# Substitutions in a nanobody against pyridoxamine 5'-phosphate oxidase

The target was pyridoxamine 5'-phosphate oxidase from a Chloroflexota bacterium.

Target sequence: MNIPEPERPHMPDSFGFSIEDYPFEPMSWQWVTEQLQTARNYWVATTRPSGRPHSVPVWGVWVDDAFHFATDPKGVTARNLIENPESVVNLESGDEVVILEGRFELHDSTPAIQVAFNAKYDMPWGEDETIPVFTLRVKKALAWTEANFPSNATRWRF

Starting nanobody, numbered sequentially along the chain: EVQLVESGGGLVQPGGSLRLSCAASGFYFVLYAMSWVRQAPGKGLEWIGRIGIQGSTKYNPSLKSLVTISRDNSKNTLYLQMNSLRAEDTATYYCATDNSWPGPSRLDYWGQGTTVTVSS

This is the structural model for those sequences.
Amino acid sequence: MNIPEPERPHMPDSFGFSIEDYPFEPMSWQWVTEQLQTARNYWVATTRPSGRPHSVPVWGVWVDDAFHFATDPKGVTARNLIENPESVVNLESGDEVVILEGRFELHDSTPAIQVAFNAKYDMPWGEDETIPVFTLRVKKALAWTEANFPSNATRWRF
Amino acid sequence: EVQLVESGGGLVQPGGSLRLSCAASGFYFVLYAMSWVRQAPGKGLEWIGRIGIQGSTKYNPSLKSLVTISRDNSKNTLYLQMNSLRAEDTATYYCATDNSWPGPSRLDYWGQGTTVTVSS
Repeated sequence: MNIPEPERPHMPDSFGFSIEDYPFEPMSWQWVTEQLQTARNYWVATTRPSGRPHSVPVWGVWVDDAFHFATDPKGVTARNLIENPESVVNLESGDEVVILEGRFELHDSTPAIQVAFNAKYDMPWGEDETIPVFTLRVKKALAWTEANFPSNATRWRF
Repeated sequence: EVQLVESGGGLVQPGGSLRLSCAASGFYFVLYAMSWVRQAPGKGLEWIGRIGIQGSTKYNPSLKSLVTISRDNSKNTLYLQMNSLRAEDTATYYCATDNSWPGPSRLDYWGQGTTVTVSS
């Protein structure tokens, strides 16, 4: 997997400080993947057919350098993603921030995805049956910690 | 309204073949794994097999050599190909959504069934 060079995201002057006074000390991609692996809940933002936003927490896994989740096929999230696969996924913390933007693709789970789900959430799904999953094709990632903001505010563009 | 409508049943001679269809409407077919189930006269339900959203299949081991499940997501249609039919394959055949999401029942929406009779 090719990880792009980290970049400093755009910082408006209205933040009350000059970004030029802070060295760029980017977050590592390894830190990002560790946060994605250990998180229990992920917030998934989708767009209704009307254009109105929708956001809910889901269970998910970081496997094979990608985010995967399963959801009730009768639910709003599944409908929204079939109609518009653009999404934002963020972790729970505003102090240790990870934000992923991209498009979801729907497919049958792999054994690795099923093993990860079962281990993480004690799911009773059998290993010999596939599960429909949404997998995020990441276009952009953002990460920082509040403790070192703005120096460590980091963007990856894939 | 969710609808699953099976077709293609009828009378067939032993050794013959049939292809059953299940037309889906009223829901996002692409989100659902699907199953075929049959019920012979006076008997319980027998699971035939399951197909994932991209075509991966799993079959009842006792029927594996006799059946093939396929789907066409662009036509919202599920298929069951049956070969080398025997009198014991006489049954009503149902398609159902095979909801892997946890809930009160795994097989959730069902069709009305189509009857296959294998008789000389």

All structures and outcomes here were computed predictions, and none was confirmed by experiment.

## 1. Y32F

With Y32F applied in the binder's CDR1, predicted binding to the target was enhanced. The tyrosine had rested against target P73, whereas the phenylalanine reached both P73 and K74, and binder Y28 gained packing against target E83. Removing the hydroxyl probably let the ring sit more comfortably against the proline and the aliphatic part of the lysine. This variant became the incumbent, the best design so far.

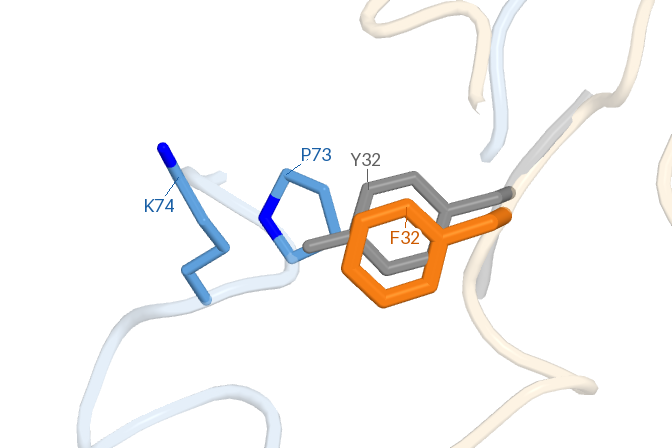
Y32F beside target P73 and K74, with the old side chain in gray, the new one in orange and target residues in blue. These views use one predicted model apiece and draw its polar contacts as dashes; the description keeps to bonds found in a majority of the models.

## 2. G55K

The G55K variant was predicted to bind worse than the incumbent and was set aside. This CDR2 glycine had only grazed target D108, and the lysine found no lasting partner. Hydrogen bonds disappeared from binder R50 to the backbone of target T130, and from binder S56 to target D108 and T130. Glycine permits backbone angles that other residues resist, so its replacement may have disturbed the loop.

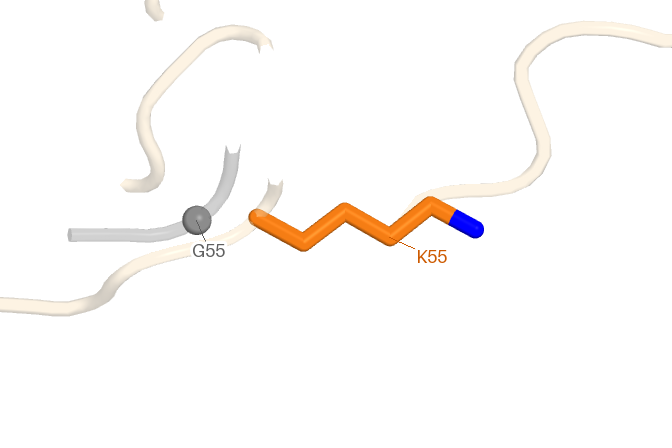
G55K in the binder, with no target residue near enough to be drawn.

## 3. L31Y, W101V and P102W

According to the structural model, L31Y, W101V and P102W together greatly decreased binding, and none was kept. Binder L31 had nestled among target P73, A78, I82, L106 and F134, a nonpolar pocket in which tyrosine retained only I82 and L106. In CDR3, position 101 exchanged target M123 and W125 for A70 and T71. The new W102 lay against target W59, A70 and M123, where proline had merely brushed P124 and W125. A poor fit at position 31 was a plausible cause, although the round did not separate the three effects.

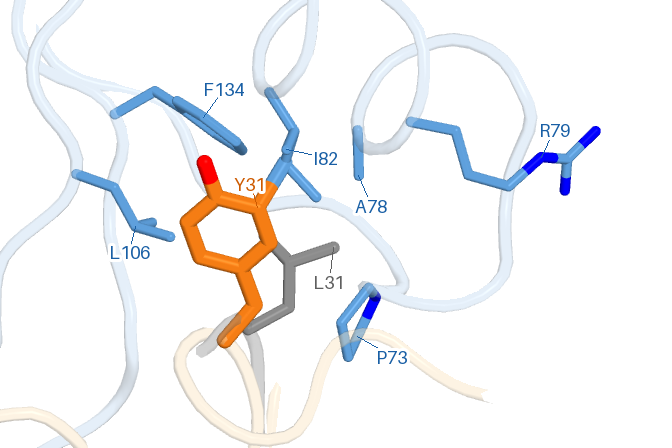
L31Y among target P73, A78, R79, I82, L106 and F134.

## 4. S100T

With S100T in place, the modelled binder appeared to underperform the incumbent, so serine stayed. This CDR3 residue had skimmed target W125 and the stretch from E129 to P132. Threonine packed against target I131, and binder Q54 gained contact with target D108. These added contacts did not explain the decline.

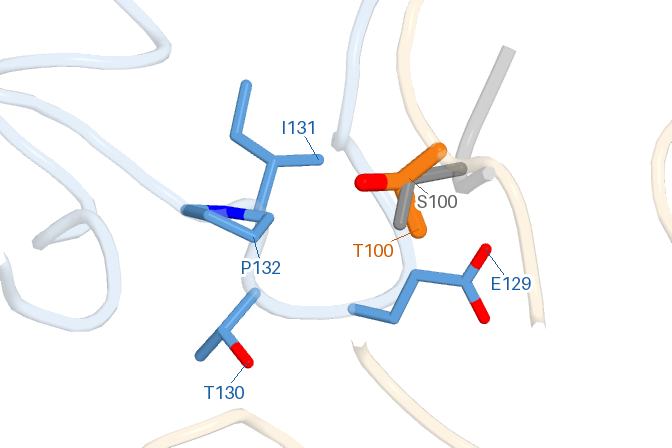
S100T beside target E129, T130, I131 and P132.

## 5. G52S

G52S appeared to improve predicted binding and joined Y32F in the incumbent. The CDR2 glycine had made only glancing contact with target D108 and T130, while the serine formed a hydrogen bond to D108. Binder Q54 also settled against that aspartate. The hydrogen bonds of binder R50 and S56 were lost, just as in round 2, so they were evidently dispensable here. A small hydroxyl donor placed beside the carboxylate may have more than repaid them.

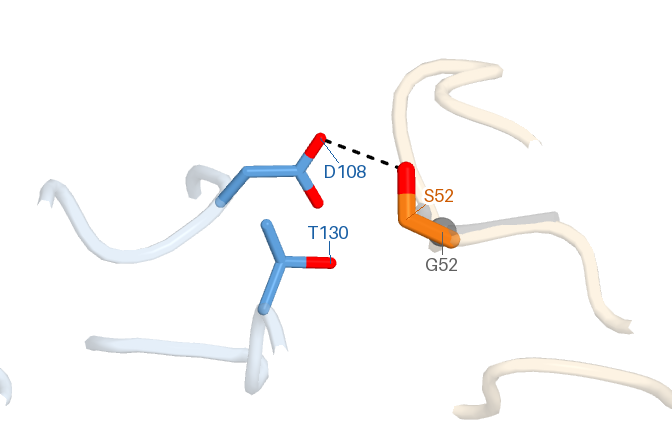
G52S beside target D108 and T130.

## 6. S52H, W101K and R106H

Given S52H, W101K and R106H, the binder was expected to bind far worse, and the incumbent stood. Position 52 traded its hydrogen bond to target D108 for packing against T130. Binder W101, which in this incumbent covered target A70, T71 and D72, became a lysine that scarcely reached target E129. Histidine at 106 lost the arginine's salt bridge to E129 and made no stable contact. Binder V30 gained contact with target L106, apparently too little to offset losses at three positions.

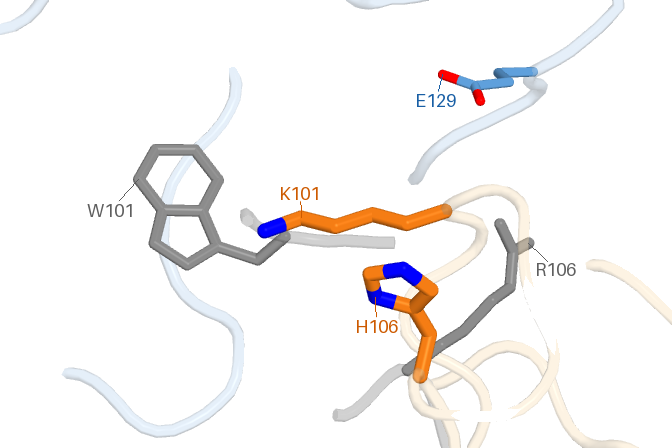
W101K and R106H near target E129, with the old binder superimposed on the new pose.

## 7. Y28R, L31N and K58R

With Y28R, L31N and K58R applied, predicted binding was sharply reduced, and the set was dropped. The nanobody adopted a different pose. Binder Y28 had lain along target R79, I82 and E83, and L31 had filled the nonpolar pocket, but neither replacement held on to the target. Binder position 58, formerly just within reach of target D128, now packed against P124 and W125 and hydrogen-bonded to the W125 backbone. Loss of the CDR1 contacts may have released the original pose.

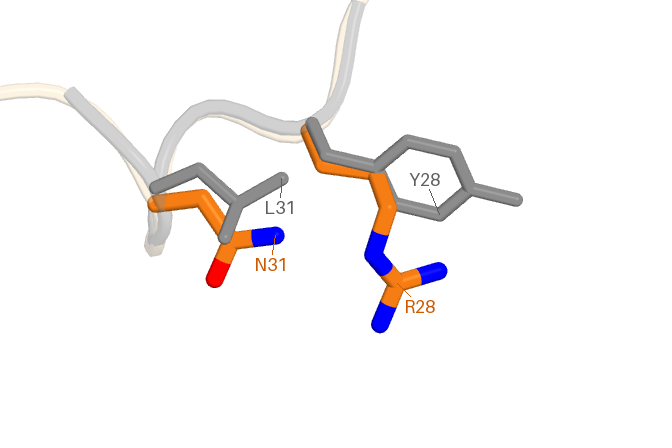
L31N and Y28R, with the old binder superimposed on the new pose and no target residue within drawing range.

## 8. I53R, S56N and D108E

The variant carrying I53R, S56N and D108E bound far worse in the prediction and was discarded. In the incumbent, binder I53 had packed against target L106, H107 and P132, and binder S56 had lightly touched target D108. The binder's own D108, in CDR3, had formed a salt bridge with target K74. The variant could not be placed reliably on the target, so its contacts were unknown. Putting a charged arginine on a largely nonpolar patch was one possible cause.

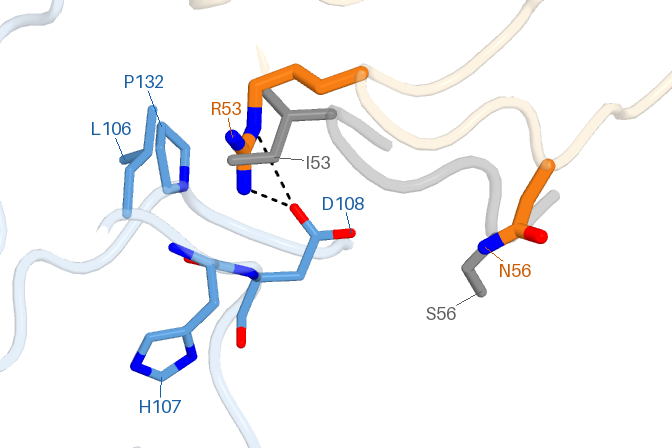
I53R and S56N with target L106, H107, D108 and P132.

## 9. D108W

In the structural model, D108W in the binder greatly decreased binding, and aspartate was retained. Tryptophan still lay against target K74 but could not form the salt bridge. The return of the hydrogen bond from binder R50 to the backbone of target T130 did not compensate. This suggested that the lysine needed an opposite charge more than a large surface to lean on.

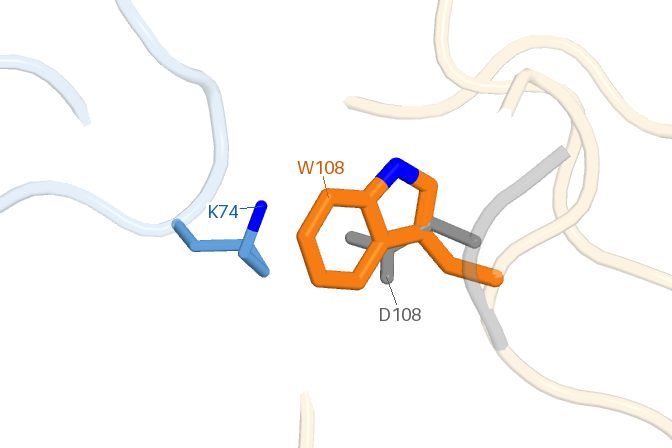
Binder D108W beside target K74.

## 10. W101Y

With W101Y in place, the binder appeared to match the incumbent in predicted binding, and the substitution was not adopted. Tyrosine covered target A70, T71 and D72, as tryptophan had. A single aromatic ring seemed sufficient for this stretch of target loop.

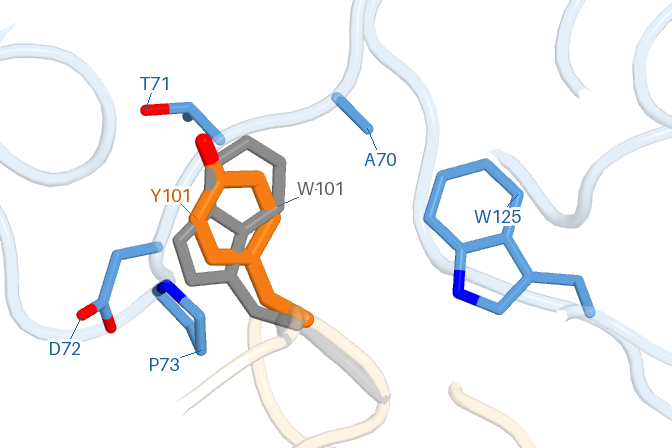
W101Y with target A70, T71, D72, P73 and W125.

## 11. L31N

L31N alone appeared to impair predicted binding severely, so leucine stayed. Leucine had engaged target P73, A78, I82, L106 and F134, whereas the asparagine variant yielded no dependable pose. The two side chains are similar in size, which pointed to polarity as the problem: an amide is costly to bury without hydrogen-bond partners. This substitution could by itself have accounted for much of the decline in round 7.

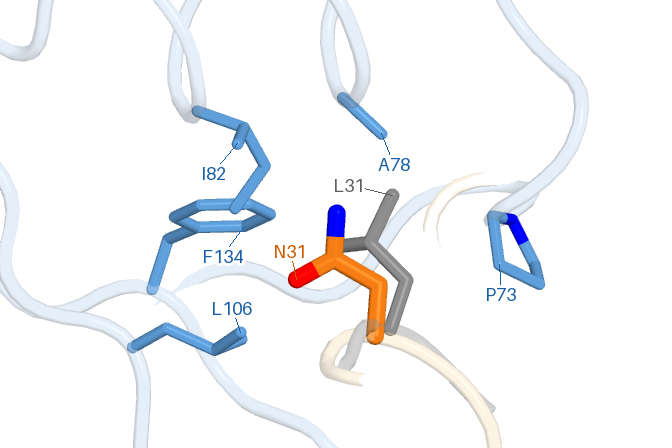
L31N among target P73, A78, I82, L106 and F134, with the variant superimposed on the earlier design's pose.

## 12. Q54R

Once given Q54R, the binder was expected to bind the target worse, and the incumbent was unchanged. The CDR2 glutamine had packed against target H107 and D108, with hydrogen bonds to D108 that involved the backbone of each partner. Arginine still touched target D108 but bonded to the backbone of L106 instead. The longer side chain probably fitted less well along this target strand.

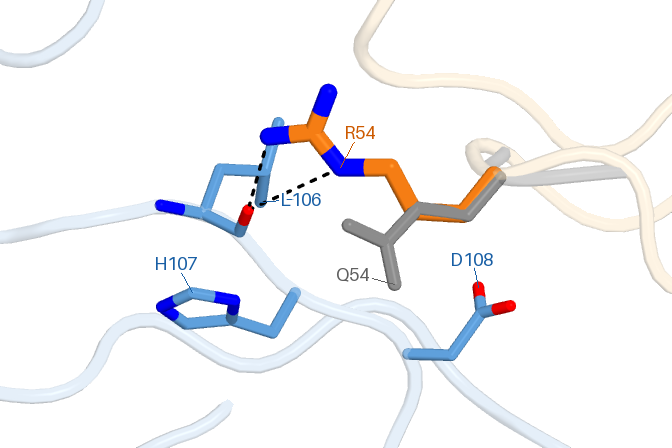
Q54R beside target L106, H107 and D108.

## 13. Y28D

With Y28D applied, computed binding was reduced, and tyrosine was kept. Its ring had rested on R79, I82 and E83 of a target helix, and it had formed a hydrogen bond to E83. Aspartate retained only a marginal contact with R79. It was probably too short to cover the helix, and its charge may have been unwelcome near E83. New packing between binder K58 and target D128 did not make up the difference.

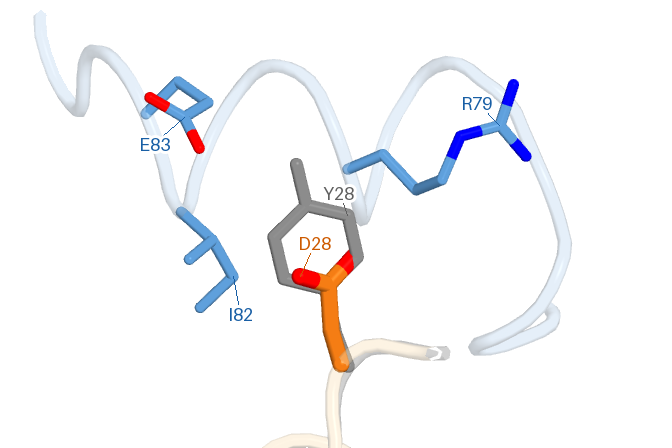
Y28D beside target R79, I82 and E83.

## 14. L31F

The L31F variant was predicted to bind far worse and was not carried forward. Phenylalanine preserved leucine's contacts with target P73, A78, L106 and F134, but exchanged I82 for P132. So modest a change in contacts did not fully explain so large a decline. The pocket seemed to select for shape as well as hydrophobicity, preferring a branched side chain to a larger, flat ring.

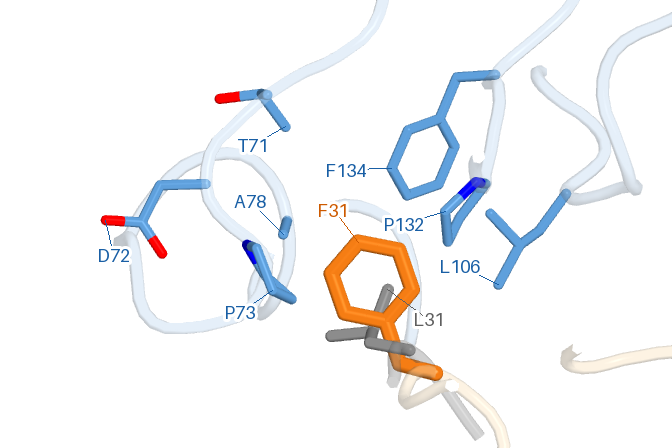
L31F among target T71, D72, P73, A78, L106, P132 and F134.

## 15. W101F, P102F and D108E

According to the structural model, W101F, P102F and D108E together increased binding, and all three entered the incumbent. Binder F101 kept the contacts with target A70, T71 and D72, while position 102 moved from target M123 to D72. Binder E108 preserved the salt bridge to target K74 and added packing against it. Elsewhere, binder N99 gained a hydrogen bond to target D72, binder S100 left target I131, and binder R106 lost its salt bridge to target E129.

CDR3 thus became concentrated on the target loop from A70 to K74, which may have been the more favorable surface. This round alone could credit no single substitution, but it suggested that D108E had not been the main liability in round 8.

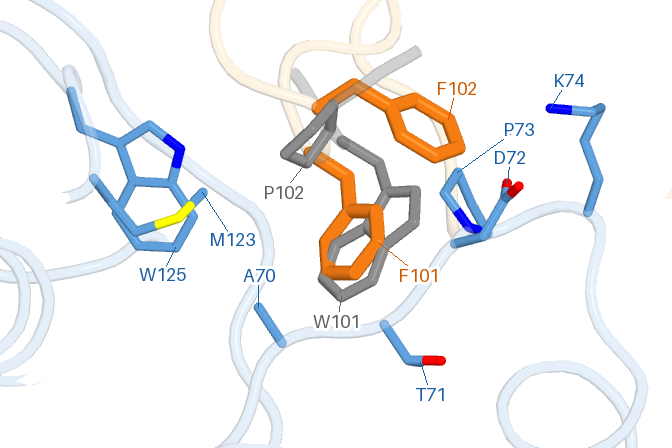
W101F and P102F with target A70 through K74, M123 and W125.

## 16. F101W

With the reversion F101W in place, the modelled binder appeared to fall short of the incumbent, so F101 remained. Tryptophan kept the contacts with target A70, T71 and D72, added P73, and formed a backbone hydrogen bond to target W125. Binder R50 and Q54 also gained hydrogen bonds, to target T130 and D108 respectively. However, binder N99 lost its bond to target D72, and binder F102 shifted from D72 to target W59. The round isolated a benefit of phenylalanine in this background, perhaps because the smaller ring let its neighbors reach D72.

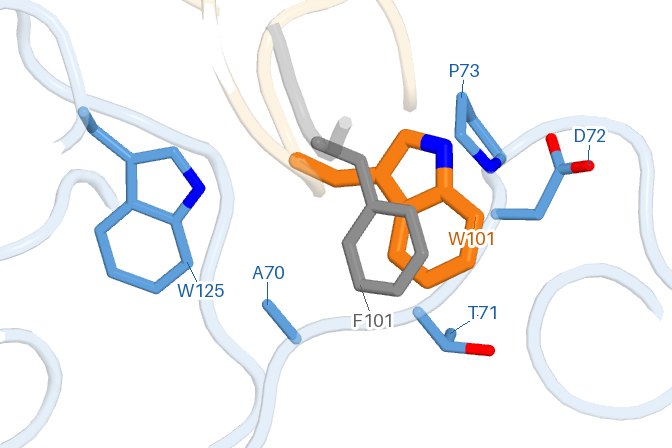
F101W with target A70, T71, D72, P73 and W125.

## 17. L31I, S52D and S100G

L31I, S52D and S100G together appeared to impair predicted binding greatly, and the incumbent was retained. Binder L31 had occupied the nonpolar pocket, S52 had bonded to target D108, and S100 had lain at the edge of target W125 and I131. No trustworthy pose emerged for the variant. Altered branching in the pocket, repulsion between two aspartates and a more flexible CDR3 were all possible causes, and they could not be told apart.

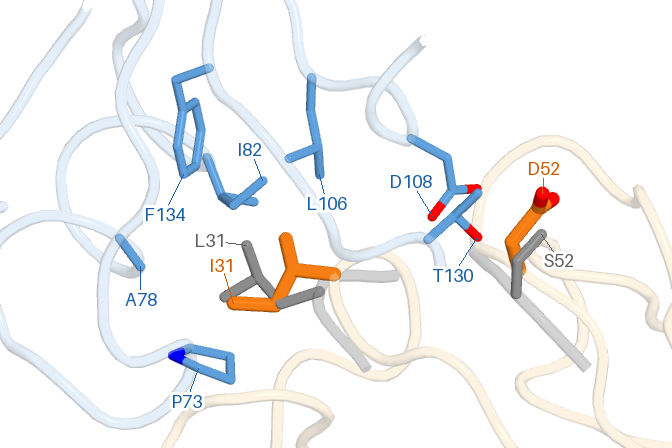
L31I and S52D with target P73, A78, I82, L106, D108, T130 and F134.

## The final design and what the target favored

The best design in the series was that of round 15, which carried Y32F, G52S, W101F, P102F and D108E. Its predicted binding was far better than that of the starting nanobody, and its interface was modelled with confidence.

Final sequence: EVQLVESGGGLVQPGGSLRLSCAASGFYFVLFAMSWVRQAPGKGLEWIGRISIQGSTKYNPSLKSLVTISRDNSKNTLYLQMNSLRAEDTATYYCATDNSFFGPSRLEYWGQGTTVTVSS

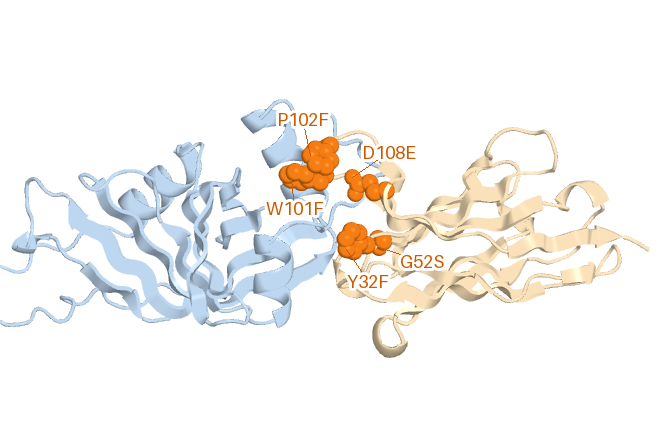
The whole final complex, with the target in pale blue, the binder in pale orange and the side chains that differ from the start as orange spheres.

In CDR1, the predictions favored leucine at binder position 31, seated among target P73, A78, I82, L106 and F134. Aromatic residues flanked it, with Y28 on the target helix at R79, I82 and E83, and F32 against target P73 and K74.

In CDR2, they favored a small hydrogen-bond donor, serine, at 52 and glutamine at 54, both engaging target D108, along with glycine at 55. Binder I53 supplied nonpolar packing against target L106, H107 and P132, although it was never varied alone.

In CDR3, they favored an aromatic ring at 101 against target A70, T71 and D72, with phenylalanine preferred to tryptophan once F102 and E108 were present. Binder N99 and F102 then engaged target D72. An acidic side chain at binder 108 paired with target K74, against which binder Y109 also packed.

The predictions disfavored a polar or aromatic residue at binder position 31, aspartate at 28, long basic side chains at 54 and 55, threonine at 100, and tryptophan in place of the acid at 108. Additional contacts did not reliably improve a design, and the predictions instead favored side chains whose shape and charge matched the patch of target they faced.